# Reshaping an antibody Fv against a NifU family protein

The target is a NifU family protein from Actinomycetes.

Target sequence: DVQLADAVRRLLAGDVGDYVRSHGGAIELVHVRHGVVTVAMRGACHGCPASAFTLRARFERRLREECPALVAVESD

Starting Fv, with heavy chain (HC) and light chain (LC) each numbered sequentially: VH: EVQLVESGGGLVQPGGSLRLSCAASGYTFSKRAIHWVRQAPGKGLEWVGMIDPKDGTTRFNPNFKDRFTISADTSKNTAYLQMNSLRAEDTAVYYCATTRTGTPFFFYWGQGTLVTVSS VL: DIQMTQSPSSLSASVGDRVTITCKSSQSDPNNPDAYLLLAWYQQKPGKAPKLLIYWVDLLQSGVPSRFSGSGSGTDFTLTISSLQPEDFATYYCQQYYSNRWTFGQGTKVEIK

Predicted complex (target, then binder):
């Protein structure tokens, strides 16, 4: 879980996070438990437009590539 | 664990009304939309509509305009599908389903309740 | 406005077969080239609620066997079962979100031969 949380923080500080912020949104880590990553969506991605859904998709796909032990991503 | 349980199905005459309930548990009710999806016997899945319990916003499949309404009671963690002016083609199993916040996919489904519209 | 068309409508197959089901959407979103990602696949057995198999086109839901896979881009999507098992005989639906609508394909019934 610690390694998974560190990976999330790296992605959100890096190119995935930059892309989300460039679209007026934010993704925040809430907690990691038993391989399940819980995030909160803010800003432009909060309101459920198609672009908010695709921002979530980019984050989740990239995290799974970097962390094969990932069980699931959930939203708070 | 997220659970959704539908109730209120039964036999109703054409032109009649029926209200279905979807009782939700295992998550914060106001944080996830409740969707209704139906399936006529031997047919595919059809999205009916949704409600966001946080602010009461609804969306509907245009095919159900003006006959169906969706509401929610946050004190009971329950969503409702009110069906009026029922027709034989509304005979179906009605499911409620919910998403994960930030996704448009139905991760959690109830077991469904059967509505039969017959004379 | 969007329609999702699955092919075939039904098929018969034997245990161990490779099964491929396609799903085609009637529109794409030229203003959001990533909108194609808003596609999922569901499995439904008789008398049961649907079960999510794959979301974001190709991500496997927790607990789904690795013999299931998804692919696609633009308007064309595929669900593949690499080696069909007895528990895989079911009806499969694709579903896409577009412009505040949730639309299912008509379904593909996979039957035992």
């Amino acid at each position: 879980d610690v390694q998974l949380a560190d990976a999330v923080r790296r992605l959100l500080a890096g190119d995935v996070g930059d892309y989300v912020r460039s679209h007026g949104g934010a993704i925040e880590l809430v907690h990691v438990r038993h391989g399940v990553v819980t995030v909160a969506m803010r800003g432009a991605c909060h309101g459920c437009p198609a672009s908010a859904f695709t921002l979530r998709a980019r984050f989740e796909r990239r995290l799974r590539e970097e962390c094969p032990a990932l069980v699931a991503v959930e939203s708070d | 664990e997220v659970q959704l349980v539908e109730s209120g199905g039964g036999l109703v005459q054409p032109g009649g009304s029926l209200r279905l309930s979807c009782a939700a548990s295992g998550y914060t009710f106001s944080k996830r939309a409740i969707h209704w999806v139906r399936q006529a016997p031997g047919k595919g899945l059809e999205w009916v509509g949704m409600i966001d319990p946080k602010d009461g916003t609804t969306r509907f499949n245009p095919n159900f305009k003006d006959r169906f309404t969706i509401s929610a009671d946050t004190s009971k963690n329950t969503a409702y599908l009110q069906m009026n002016s029922l027709r034989a083609e509304d005979t179906a199993v009605y499911y409620c389903a919910t998403t994960r916040t930030g996704t448009p996919f139905f991760f959690y489904w109830g077991q469904g309740t059967l509505v039969t519209v017959s004379s | 406005d969007i329609q999702m068309t699955q092919s075939p409508s039904s098929l018969s197959a034997s245990v161990g077969d490779r099964v491929t089901i396609t799903c085609k959407s009637s529109q794409s979103d030229p203003n959001n080239p990533d909108a194609y990602l808003l596609l999922a696949w569901y499995q439904q057995k008789p008398g049961k609620a649907p079960k999510l198999l794959i979301y974001w086109v190709d991500l496997l839901q927790s607990g789904v066997p690795s013999r299931f896979s998804g692919s696609g881009s633009g308007t064309d999507f595929t669900l593949t079962i690499s080696s069909l098992q007895p528990e895989d005989f079911a009806t499969y639906y694709c579903q896409q979100y577009y412009s505040n609508r949730w639309t299912f394909g008509q379904g593909t019934k996979v039957e035992i031969k």

All structures and binding effects described here come from computation, and none from measurement.

## HC CDR3 and neighbouring LC positions

Provided HC arginine 100 is mutated to phenylalanine, the binder's predicted hold on the target stays about the same. In CDR3, Arg100 hydrogen bonds to the backbone of target Val73, whereas the ring finds no lasting partner. That bond appears dispensable, and the parent sequence is kept.

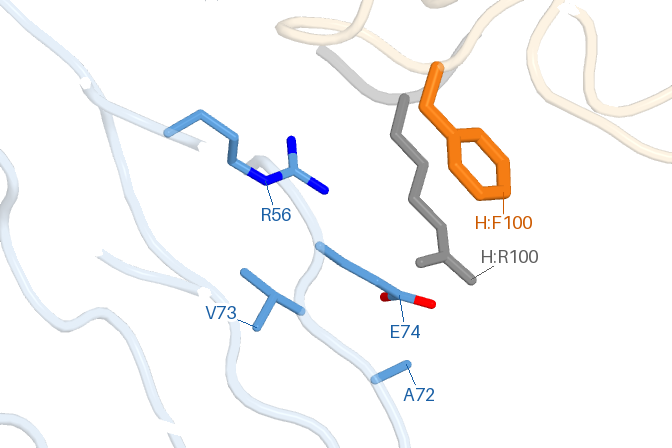
HC arginine 100 to phenylalanine beside target Arg56, Ala72, Val73 and Glu74, with the old side chain gray, the new one orange and the target's residues blue. Dashes in these pictures mark polar contacts in a single prediction; the text counts only contacts that most of the models share.

Computationally, the variant carrying HC arginine 100 to lysine, LC leucine 38 to glutamate and LC tyrosine 55 to phenylalanine binds far less favorably than the parent sequence. It has no reliable placement on the target. In the parent, CDR1's Leu38 rests against target Ala50, Phe53 and Thr54, a mostly nonpolar patch that may reject a charge. Phenylalanine also lacks the hydroxyl with which framework Tyr55 bonds to target Glu60.

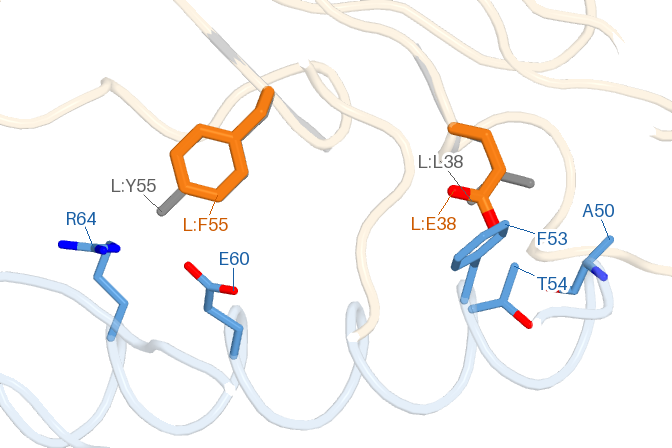
LC leucine 38 to glutamate and tyrosine 55 to phenylalanine, overlaid on the parent's pose near target Phe53, Thr54 and Glu60.

Mutating HC glycine 102 to serine makes no real difference to predicted complex formation, so glycine stays. This CDR3 residue only grazes target Phe53, Arg56 and Ser75. Serine also brushes Met41 and Ala52, apparently too lightly to matter.

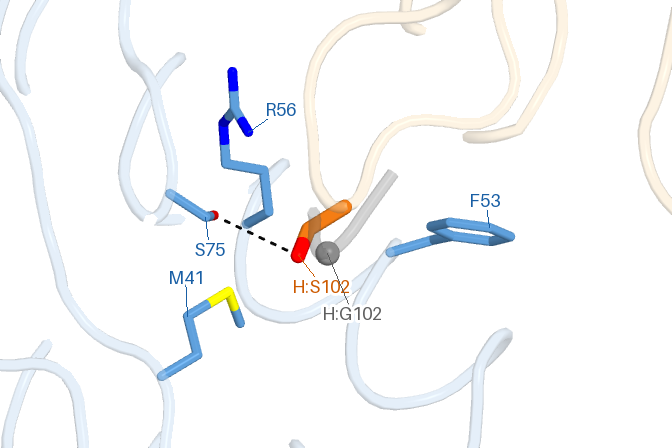
HC glycine 102 to serine, with target Met41, Phe53, Arg56 and Ser75.

With HC threonine 101 mutated to valine, the modelled hold tightens, and this variant becomes the parent sequence. Both residues lie against target Ser75 and hydrogen bond through their backbone to it and to Arg56. Valine keeps threonine's branched shape while replacing a hydroxyl with a methyl, which may suit close packing. Elsewhere, LC Trp56 gains contact with target Arg61, while HC Thr103 loses contact with target Arg56.

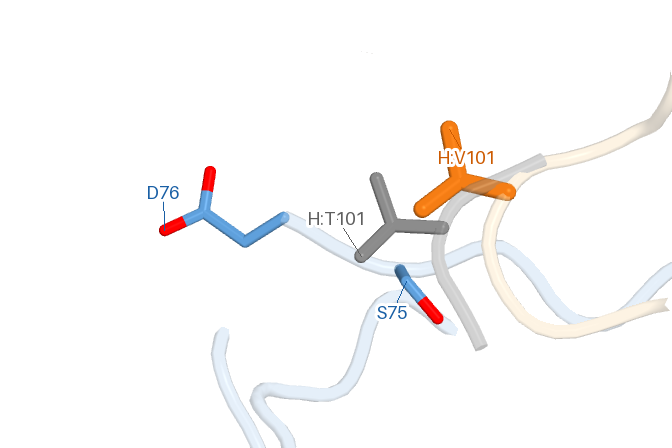
HC threonine 101 to valine, next to target Ser75 and Asp76.

## Loops facing the target's strands and helix

The variant combining HC aspartate 52 to lysine, HC arginine 100 to phenylalanine and LC aspartate 34 to glutamate is computed to bind more favorably, and becomes the parent sequence. The pose shifts. Where Arg100 had come to lean on target Glu74, Phe100 covers Val36, Ala72 and Glu74, a strand surface with nonpolar room for a ring. HC Lys31 gains a salt bridge to that glutamate.

In LC CDR1, Asp34's links to target Tyr19 and Arg58 give way to Glu34's contact with Ala50 and hydrogen bond to Thr54. Position 52, in HC CDR2, has no stable contact either way. Phe100 alone was neutral in the starting sequence, so the credit goes to the combination.

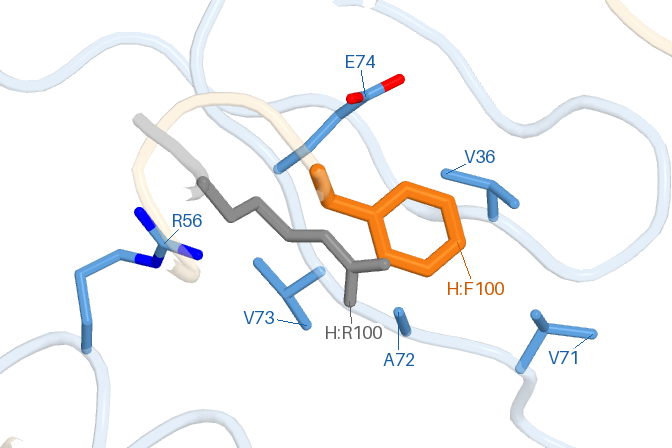
HC arginine 100 to phenylalanine, with target Val36, Ala72 and Glu74 among the residues drawn.

For HC phenylalanine 107 to leucine, LC leucine 37 to lysine and LC leucine 59 to glutamate together, the predicted consequence is a large loss. No dependable pose emerges. In the parent, Phe107 (CDR3) meets target Ala72, Leu37 (CDR1) meets Thr54, and Leu59 (CDR2) lies along Glu60, Arg61 and Arg64. Glutamate might seem a match for those arginines, but it would also face Glu60 and give up nonpolar packing.

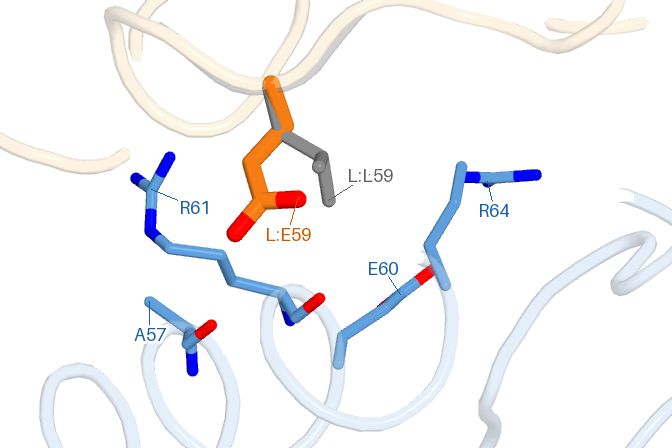
LC leucine 59 to glutamate, overlaid on the parent's pose by target Ala57, Glu60, Arg61 and Arg64.

When HC phenylalanine 107 to glycine, LC leucine 38 to phenylalanine and LC serine 62 to asparagine are present, the expected hold loosens. Phe38 keeps leucine's contact with target Phe53, and Asn62, in CDR2, settles against Leu70, which serine only skimmed. Glycine, however, leaves target Ala72 without its ring, and HC Lys31 loses its bridge to target Glu74. Those losses on the strand may outweigh the new contact.

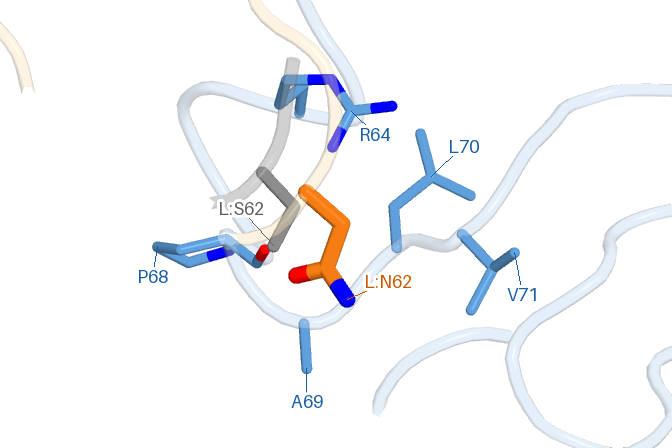
LC serine 62 to asparagine, near target Arg64, Pro68, Leu70 and Val71.

In the model, the variant with HC arginine 32 to threonine, LC glutamate 34 to valine and LC leucine 37 to phenylalanine binds much less favorably than the parent sequence. Its position on the target is uncertain. Among these CDR1 mutations, threonine cannot reproduce Arg32's salt bridge to target Glu74, nor valine Glu34's hydrogen bond to Thr54. Phenylalanine may also crowd that threonine.

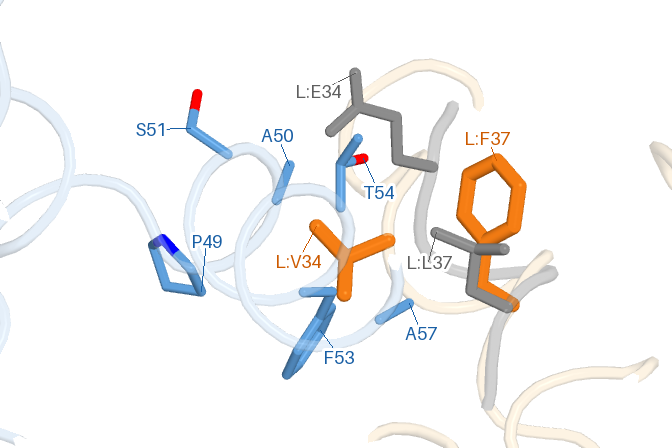
LC glutamate 34 to valine and leucine 37 to phenylalanine, overlaid on the parent's pose near target Ala50, Thr54 and Ala57.

## The CDR3 loops and their surroundings

The computed effect of LC arginine 101 to leucine on complex formation is negligible, and the parent sequence stays. Neither side chain makes a persistent target contact from this CDR3 position, which probably explains the tolerance.

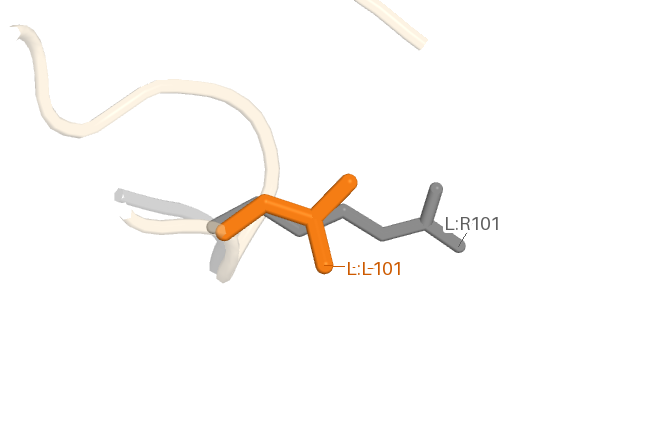
LC arginine 101 to leucine, with no target residue near enough to draw.

Given HC valine 101 to lysine, HC threonine 103 to glutamine and LC alanine 35 to isoleucine, the predicted hold loosens sharply. The model cannot place this variant with confidence. In the parent, Val101 bonds through its backbone to target Glu74 and Ser75, and Thr103 bonds to Arg56 and the Val73 backbone. Longer side chains could disturb this close fit, while Ala35, in CDR1, merely brushes target Phe53.

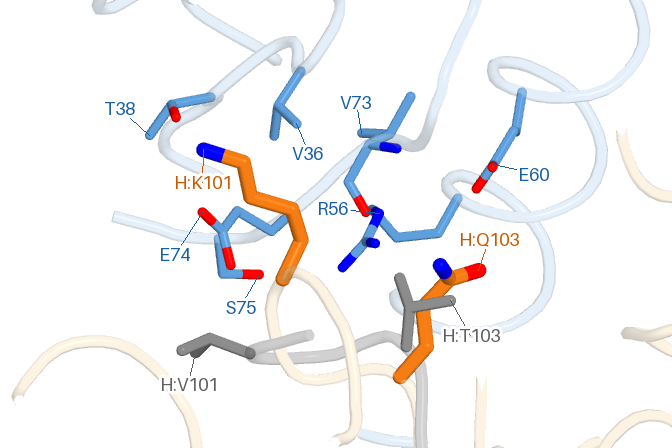
HC valine 101 to lysine and threonine 103 to glutamine, overlaid on the parent's pose by target Arg56, Val73, Glu74 and Ser75.

Computed binding is far less favorable for the variant carrying HC arginine 32 to tyrosine, HC phenylalanine 100 to histidine and LC tryptophan 56 to valine. The pose moves, and each site gives something up. Tyr32 only skims target Glu74, with no salt bridge, and the more polar His100 keeps Glu74 but loses Val36 and Ala72. In LC CDR2, valine retains target Ala57 but lacks tryptophan's reach to Arg56 and its hydrogen bond to Glu60.

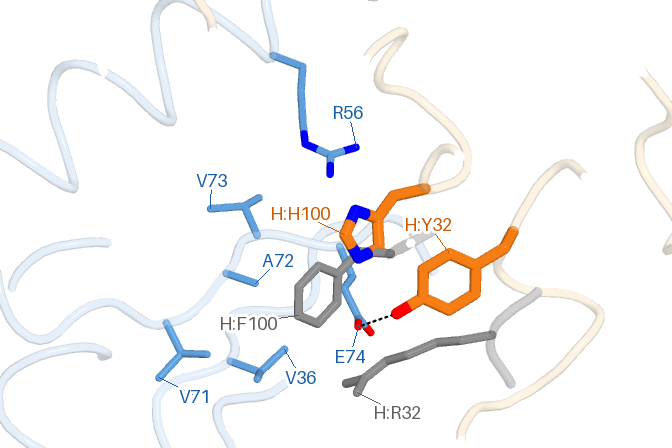
HC phenylalanine 100 to histidine and arginine 32 to tyrosine, near target Val36, Ala72 and Glu74.

Combining HC arginine 32 to serine, HC threonine 103 to lysine and LC aspartate 58 to serine brings a large predicted loss in complex formation. No trustworthy pose is found. The serines cannot form the salt bridges from Arg32 to target Glu74 and from Asp58, in CDR2, to target Arg61. Lys103 would also put a positive charge where threonine bonds to target Arg56.

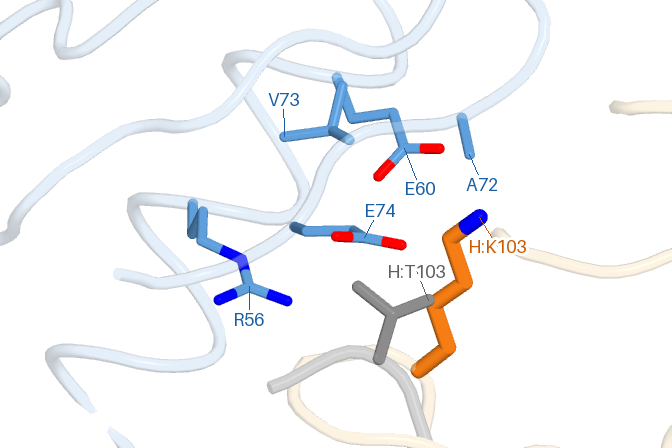
HC threonine 103 to lysine, with target Arg56, Glu60 and Val73.

## In and around LC CDR2

Provided LC valine 57 to alanine, glutamine 61 to alanine and arginine 101 to leucine are present, the modelled hold tightens, making this the new parent sequence. Positions 57 and 101 have no lasting target contact before or after. Gln61 grazes target Arg64 and Val71, and alanine only Arg64. Leu101 alone was neutral, and smaller CDR2 side chains may let the LC settle, since its Leu37 regains target Ala57. The contacts otherwise explain little.

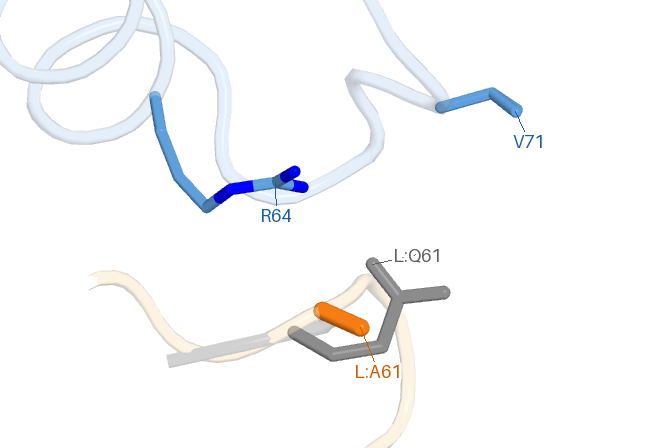
LC glutamine 61 to alanine, beside target Arg64 and Val71.

The variant with HC tyrosine 108 to phenylalanine, LC leucine 37 to valine and LC tyrosine 55 to tryptophan is predicted to bind far less favorably than the parent sequence. Its docking is unresolved. Tyr108, in CDR3, only skims target Val71, so the LC mutations are likelier causes. Valine may fall short of target Thr54 and Ala57, and tryptophan lacks the hydroxyl that bonds to Glu60 and Arg64.

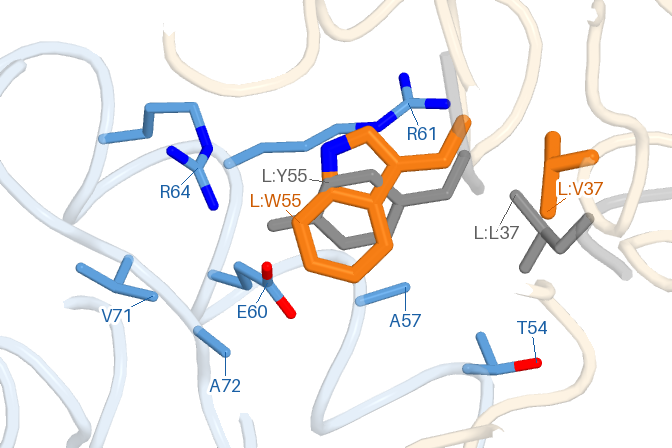
LC tyrosine 55 to tryptophan and leucine 37 to valine, near target Thr54, Ala57, Glu60 and Arg64.

For LC tyrosine 55 to histidine, leucine 59 to proline and serine 62 to isoleucine, the computed consequence is a large loss. His55 still bonds to target Arg64 but loses Glu60, and Pro59 keeps only Arg61 of leucine's partners. Ile62 gains firmer contact with target Ala69 and Val71, apparently not enough to compensate. HC Thr103 also loses its hydrogen bonds to the target.

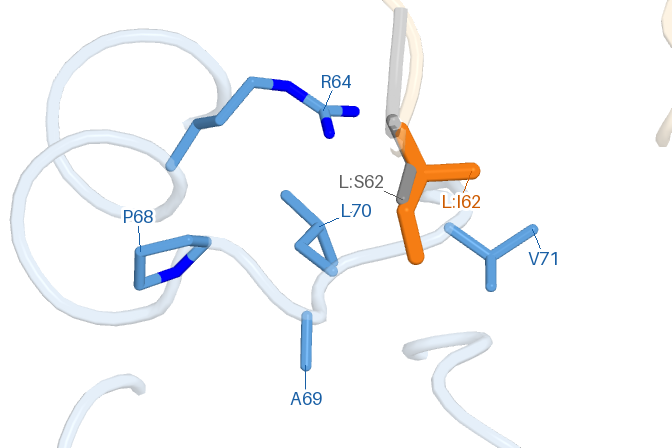
LC serine 62 to isoleucine, with target Arg64, Ala69 and Val71.

## What the target wants from a binder

The best design carries HC Lys52, Phe100 and Val101 with LC Glu34, Ala57, Ala61 and Leu101. It is predicted to bind far better than the starting Fv, with moderate confidence in the modelled interface.

Final sequence: VH: EVQLVESGGGLVQPGGSLRLSCAASGYTFSKRAIHWVRQAPGKGLEWVGMIKPKDGTTRFNPNFKDRFTISADTSKNTAYLQMNSLRAEDTAVYYCATTFVGTPFFFYWGQGTLVTVSS VL: DIQMTQSPSSLSASVGDRVTITCKSSQSDPNNPEAYLLLAWYQQKPGKAPKLLIYWADLLASGVPSRFSGSGSGTDFTLTISSLQPEDFATYYCQQYYSNLWTFGQGTKVEIK

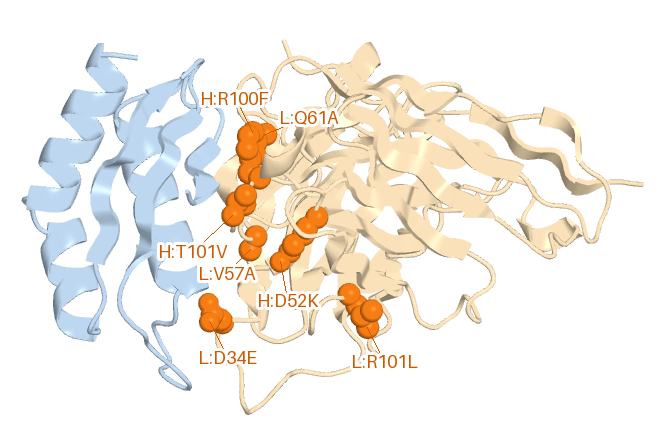
The final complex, with the target pale blue, the binder pale orange and side chains that differ from the start as orange spheres.

On the target's strands, the predictions favor positive side chains at HC 31 and 32 for Glu74, and nonpolar rings at HC 100 and 107 around Val36 and Ala72. They favor compact HC Val101 and Thr103, which hydrogen bond to target Arg56 and the stretch from Val73 to Ser75.

Along the helix, they favor nonpolar cover for target Phe53, Thr54 and Ala57 from LC Leu37, Leu38, Trp56 and Tyr97 and HC Pro104. Target Glu60, Arg61 and Arg64 suit hydrogen bonding aromatics at LC 55 and 56, an acid at LC 58 and leucine at LC 59. Small residues are accommodated at LC 57 and 61.

The predictions disfavor variants that put charges in place of the contacting leucines, lengthen HC 101 and 103, remove the salt bridges or replace LC Tyr55. Each such change came with other mutations, so its individual cost remains an inference.